# Mutating a minibinder against an HxlR family regulator

The target was a bacterial DNA-binding transcriptional regulator of the HxlR family, possibly a single domain of the full protein. Its binding site was mostly helical, with some strand and loop, and mixed hydrophobic side chains with charged ones.

Target sequence: MVRFGELRKQLPEITPKMLTQQLRELESDGLITRTVYAEVPPKVEYRLSELGSTLGPVLDQLAVWGVAHHEAIVRQLAQP

Starting binder, 76 residues: MSLIKMYHFFKKKLGAWLERIVNKSEDLDEETKEEIKKLINALSVKMMIIAVLWHVEGGEFDESDEEELERLLEEQ

Every effect below reflects a computed assessment of a predicted interface, so neither structures nor outcomes were measured. Each mutant was built on and compared with the parent, the best design up to that point. All mutations were in the binder.

## Mutant 1: Phe9Ala, Lys46Phe, Ile50Val

This mutant came out behind in the prediction. In the parent, Phe9 on helix 1 lay against target His70. On helix 2, Lys46 hydrogen-bonded to target Gln22 and formed a salt bridge with Glu25, while Ile50 met target Leu48, Leu55 and Leu59. The mutant could not be placed reliably, perhaps because it gave up both charge pairing and hydrophobic bulk.

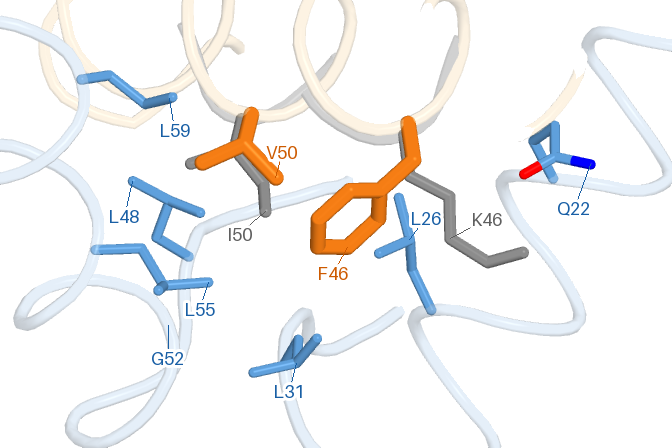
Lys46Phe and Ile50Val near target Gln22, Leu26 and Leu59, with old side chains gray, new ones orange and target residues blue. Dashes in these pictures mark polar contacts in a single prediction; the discussion ignores those that don't recur across predictions.

## Mutant 2: Lys24Arg, Phe61Leu, Glu63Pro

The calculation favored this mutant, which became the parent. Arg24 on helix 1 only grazed target Pro80, and loop residues Leu61 and Pro63 made no lasting contact. The binder shifted, bringing its Met1 onto target Ala63 and Val64. The mutated residues' own contacts did not explain the gain.

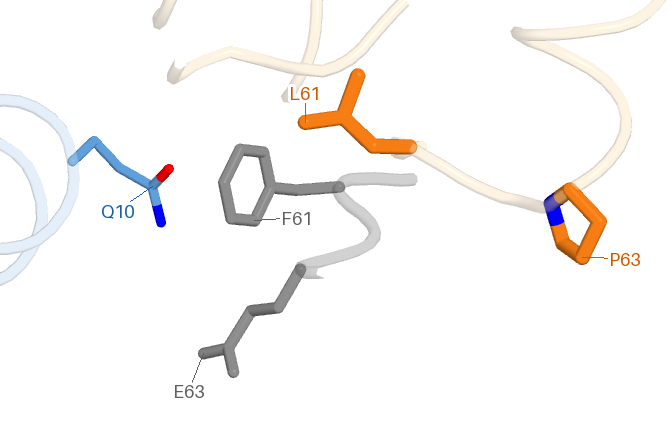
Phe61Leu and Glu63Pro, with target Gln10.

## Mutant 3: Lys46Tyr, Ile50Met, Leu69Ala

Predicted affinity was far lower. Tyrosine could not reproduce the Lys46 salt bridge, and flexible methionine replaced a branched residue seated among target leucines. Leu69 on helix 3 had made no stable contact. With no dependable binding geometry, the cause stayed uncertain.

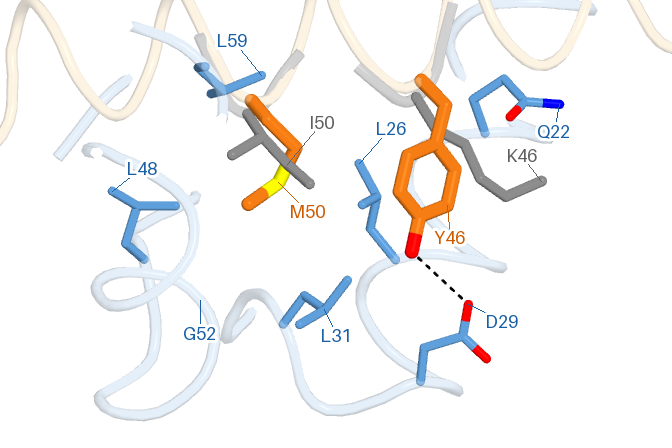
Ile50Met and Lys46Tyr near target Gln22, Leu26 and Leu59.

## Mutant 4: Met48Glu, Leu53Ile, Trp54Tyr

These helix 2 mutations were predicted to be deleterious. Glu48 still touched target Leu11, but placed a charge against a hydrophobic side chain, a plausible cost. Ile53 traded target Ile32 and Tyr46 for Val2 and Arg47, while Tyr54 kept the tryptophan's partners. The binder moved, and its Met1 lost its packing.

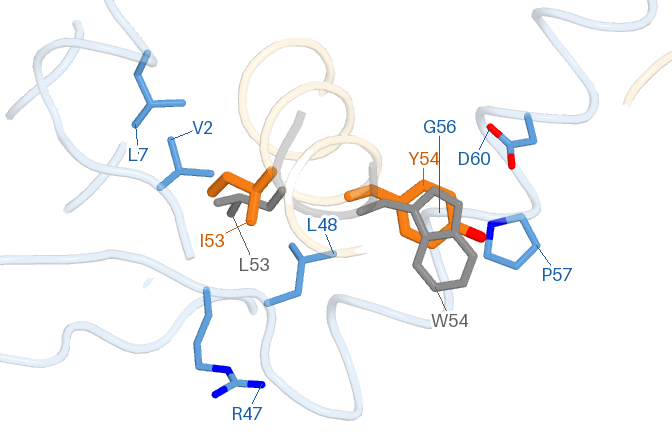
Trp54Tyr and Leu53Ile near target Val2, Arg47, Leu48 and Asp60.

## Mutant 5: Tyr7Phe, Met48Arg, Trp54Tyr

The calculation disfavored this combination. Lacking a hydroxyl, Phe7 on helix 1 lost the hydrogen bond to target Glu13 and lay against Leu59 and Ala63 as the binder shifted. Arg48 formed its own salt bridge with target Glu13, and Tyr54 kept the existing contacts. The new charge pair evidently did not offset the other changes.

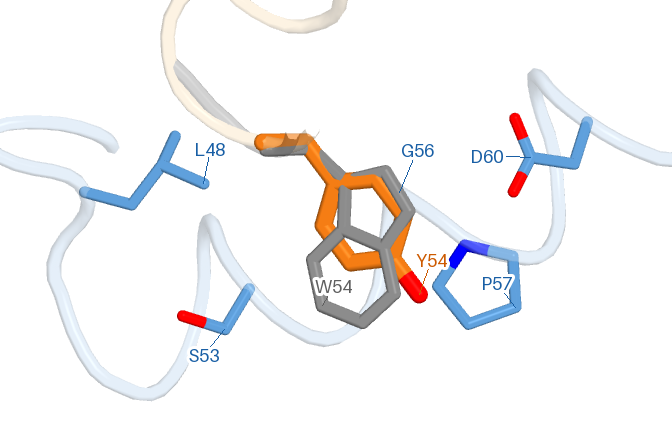
Trp54Tyr beside target Leu48, Gly56, Pro57 and Asp60.

## Mutant 6: Arg20Gln, Trp54Ser, Leu72Ser

This set was predicted to be roughly neutral. Gln20 on helix 1 lost the arginine's hydrogen bonds to the target backbone at Leu77 and Gln79. Ser54 only brushed target Leu48 and Gly56, and position 72 remained out of contact. The contacts did not explain this tolerance, which suggested that a large ring at 54 was dispensable here. The parent was kept.

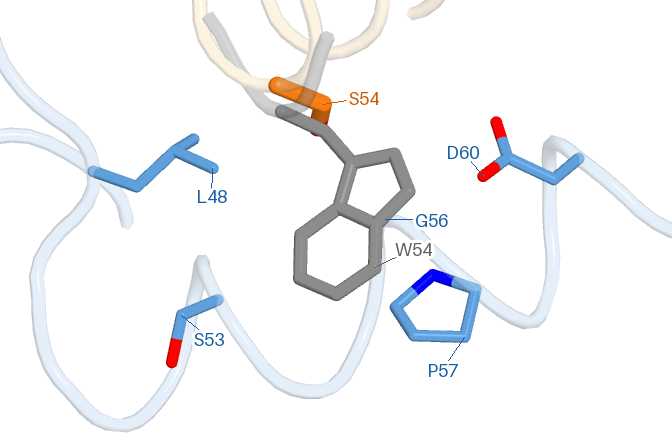
Trp54Ser beside target Leu48, Gly56, Pro57 and Asp60.

## Mutant 7: Phe9Tyr, Leu53Lys

This pair was predicted to diminish binding sharply. Phe9 had rested on target Leu62, Ala63 and Gly66, and Leu53 on target Ile32, Tyr46 and Leu48. Adding a hydroxyl and a charge to these largely nonpolar patches may have been costly, though no trustworthy complex emerged to show it.

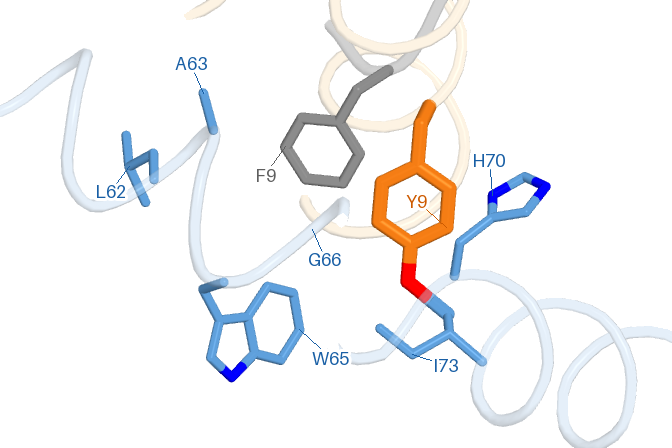
Phe9Tyr near target Leu62, Ala63, Gly66 and His70.

## Mutant 8: Tyr7Lys, Leu53Ile, Leu73Glu

This mutant came out far ahead in the prediction and became the parent. Lys7 gave up target Glu13 and hydrogen-bonded to the side chain and backbone of Gln10. Ile53 met target Val2, Arg47 and Leu48, as in the disfavored mutant 4. On helix 3, where Leu73 had made no stable contact, Glu73 formed a salt bridge with target Arg3 and a hydrogen bond to the Gly5 backbone. Anchoring this helix may have helped, but the whole binder shifted and no mutation was tested alone.

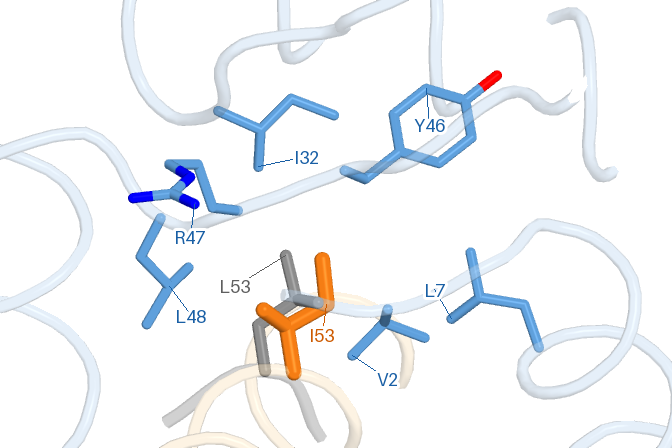
Leu53Ile among target Val2, Ile32, Tyr46, Arg47 and Leu48.

## Mutant 9: Met1Asp, Arg20Tyr, Lys46Phe

Predicted affinity fell steeply. At the binder's N-terminus, Asp1 lost the methionine's packing on target Ala63, Val64 and Val67 and its backbone hydrogen bond to Asp60. Phe46 retained only target Leu26, abandoning Gln22 and Glu25. Tyr20 gained a hydrogen bond to the backbone of target Leu77, apparently too little compensation.

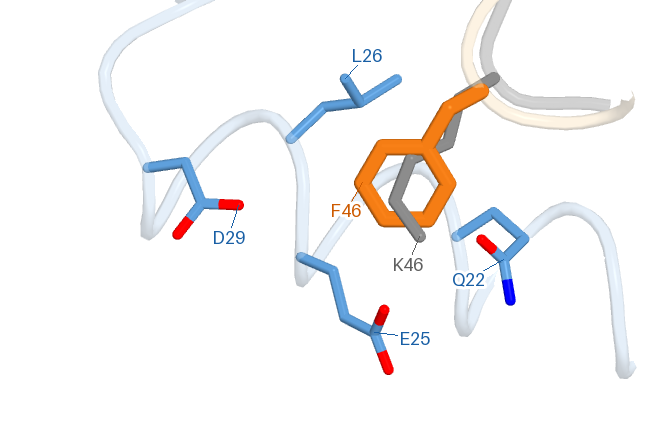
Lys46Phe beside target Gln22, Glu25 and Leu26.

## Mutant 10: Phe9Tyr, Phe10Tyr, Glu66Ala

The calculation strongly disfavored this mutant. As the binder shifted, both helix 1 rings left the patch around target Leu62 and Ala63, Tyr9 for target His70 and Tyr10 for Gly66 and Ile73. On helix 3, Ala66 could not maintain the salt bridge to target Arg3. Either loss could have mattered.

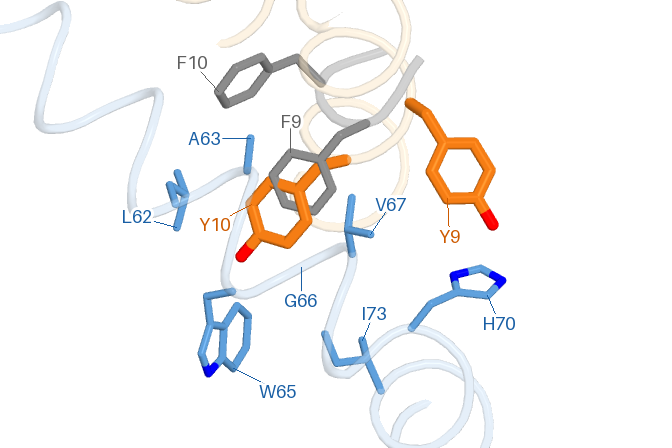
Phe10Tyr and Phe9Tyr near target Leu62, Gly66, His70 and Ile73.

## Mutant 11: Met6Gln, Lys46Trp, Glu75Ile

Predicted affinity was lower. Gln6 on helix 1 exchanged packing on target Leu59 for a hydrogen bond to Asp60. Trp46 reached target Leu26, Leu31 and Leu55 but lost the lysine's polar partners, and Ile75 in the tail lost a salt bridge to target Arg8. Extra hydrophobic contact seemed a poor substitute for two charge pairs.

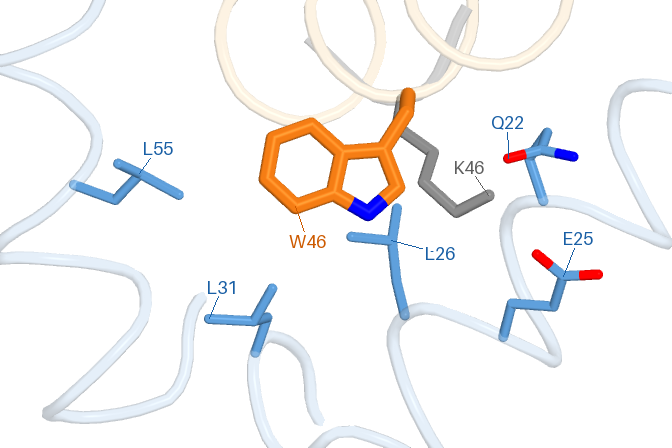
Lys46Trp near target Gln22, Glu25, Leu26 and Leu31.

## Mutant 12: Met47Val, Met48Leu, Ser64Asn

These mutations were predicted to be highly deleterious. On helix 2, Val47 and Leu48 still touched target Leu59 and Leu11, respectively. In the loop, Asn64 lost the serine's hydrogen bonds to target Glu6 and Lys9, while binder Trp17 slipped off target Gly66 and His70. Conservative chemistry may thus have concealed a poorer fit.

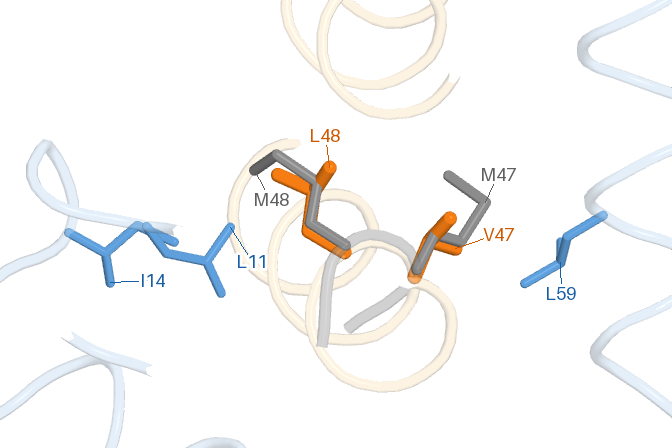
Met48Leu and Met47Val near target Leu11, Ile14 and Leu59.

## Mutant 13: Phe10Tyr, Ala42Pro

This pair was predicted to boost binding and became the parent. Tyr10 stayed on target Leu59 and Leu62, gave up Ala63 and added a hydrogen bond to the Leu59 backbone. Pro42 on helix 2, like the alanine, hardly touched the target. The new bond was a plausible benefit, and it had been absent in mutant 10, where Tyr10 sat elsewhere.

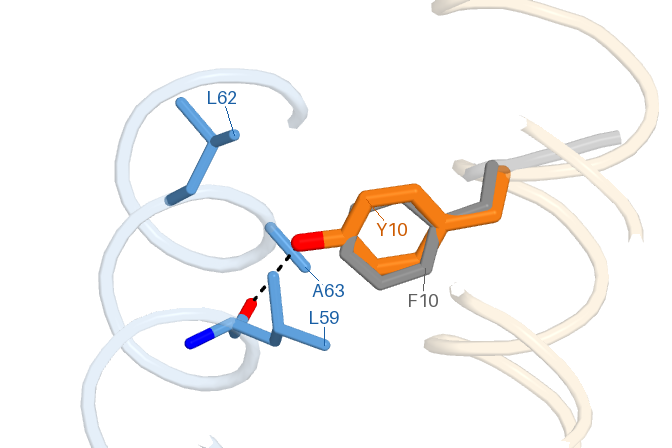
Phe10Tyr beside target Leu59, Leu62 and Ala63.

## Mutant 14: Glu57Met, Glu66Ser, Leu69Ile

This mutant fell far behind in the prediction. Met57 on helix 2 packed against target Met1, Val2 and Arg47 but lost the glutamate's hydrogen bond to the Leu48 backbone. Ser66 lost salt bridges to target Arg3 and Lys43, and Ile69 lost contact with target Arg3, Gly5 and Glu6. Helix 3 had probably loosened its hold.

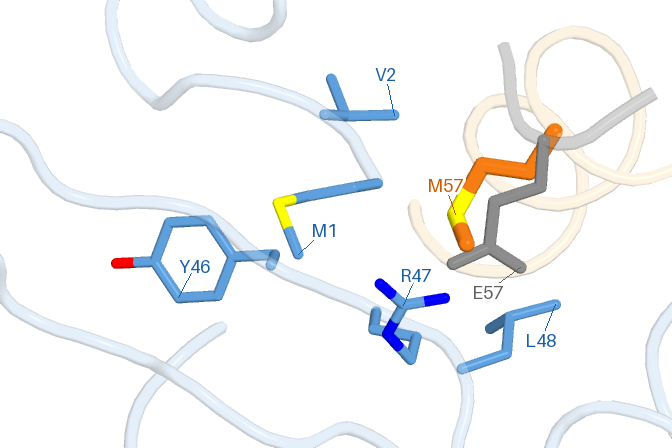
Glu57Met near target Met1, Val2, Arg47 and Leu48.

## Mutant 15: Pro42Gly, Trp54Tyr, Glu66Gly

Predicted affinity dropped heavily. Gly42 remained marginal to the interface, Tyr54 lost target Asp60, and Gly66 lost both salt bridges. Glycine can also destabilize helices. This was the third replacement of binder Glu66 to accompany a large decline, suggesting that its charge mattered.

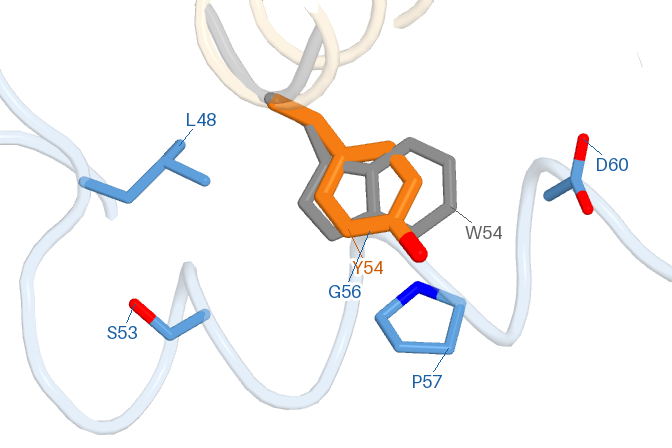
Trp54Tyr near target Leu48, Gly56, Pro57 and Asp60.

## Mutant 16: Lys13Leu, Trp54Asp

The calculation disfavored this pair by a wide margin. Leu13 on helix 1 still touched target His70, but Asp54 lost target Pro57 and Asp60. Because serine had been tolerated at 54 in an earlier parent, repulsion from target Asp60 seemed likelier than lost bulk alone, though Leu13 could have contributed.

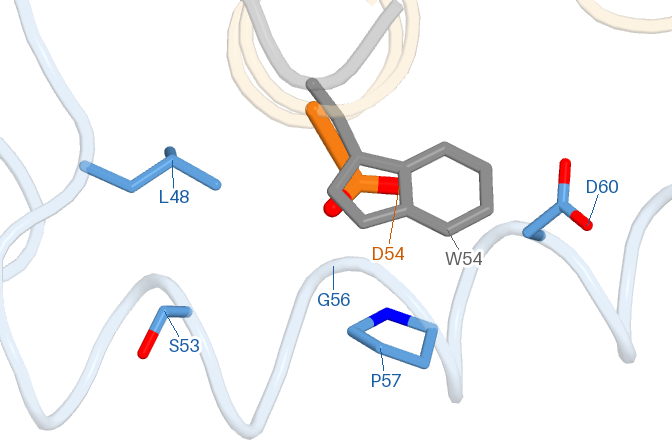
Trp54Asp near target Leu48, Gly56, Pro57 and Asp60.

## The resulting design

Mutant 13 was the best overall, far ahead of the start in the prediction and with a confidently modelled interface. It carried Tyr7Lys, Phe10Tyr, Lys24Arg, Ala42Pro, Leu53Ile, Phe61Leu, Glu63Pro and Leu73Glu.

Final sequence: MSLIKMKHFYKKKLGAWLERIVNRSEDLDEETKEEIKKLINPLSVKMMIIAVIWHVEGGELDPSDEEELERLEEEQ

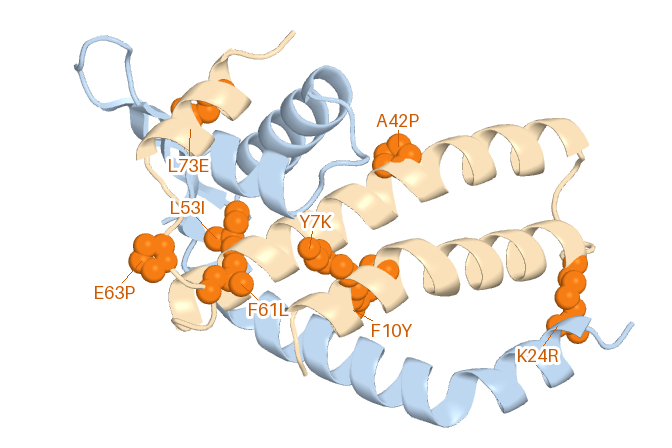
The final complex, with the target pale blue, the binder pale orange and side chains that differ from the start as orange spheres.

## What this target wants from a binder

Because mutations came in groups, each positional preference remained an inference. The predictions favored a hydrophobic center, with binder Met47, Met48, Ile49, Ile50 and Ile53 against the target's leucine-rich surface. Binder Met1, Phe9 and Tyr10 covered the target helix from Leu59 to Val67, with Tyr10 also bonding to its backbone.

Around that center, they favored matched polar partners: binder Lys46 for target Gln22 and Glu25, Lys7 for target Gln10, Glu57 for the target Leu48 backbone, Ser64 for target Glu6 and Lys9, and Glu66 and Glu73 for target Arg3.

The predictions disfavored designs with aromatics at binder position 46, alanine or tyrosine at 9, charges at 1, 48 or 53, or small neutral residues at 66. At 54, tryptophan was retained and serine tolerated once, whereas tyrosine and aspartate appeared only in disfavored mutants.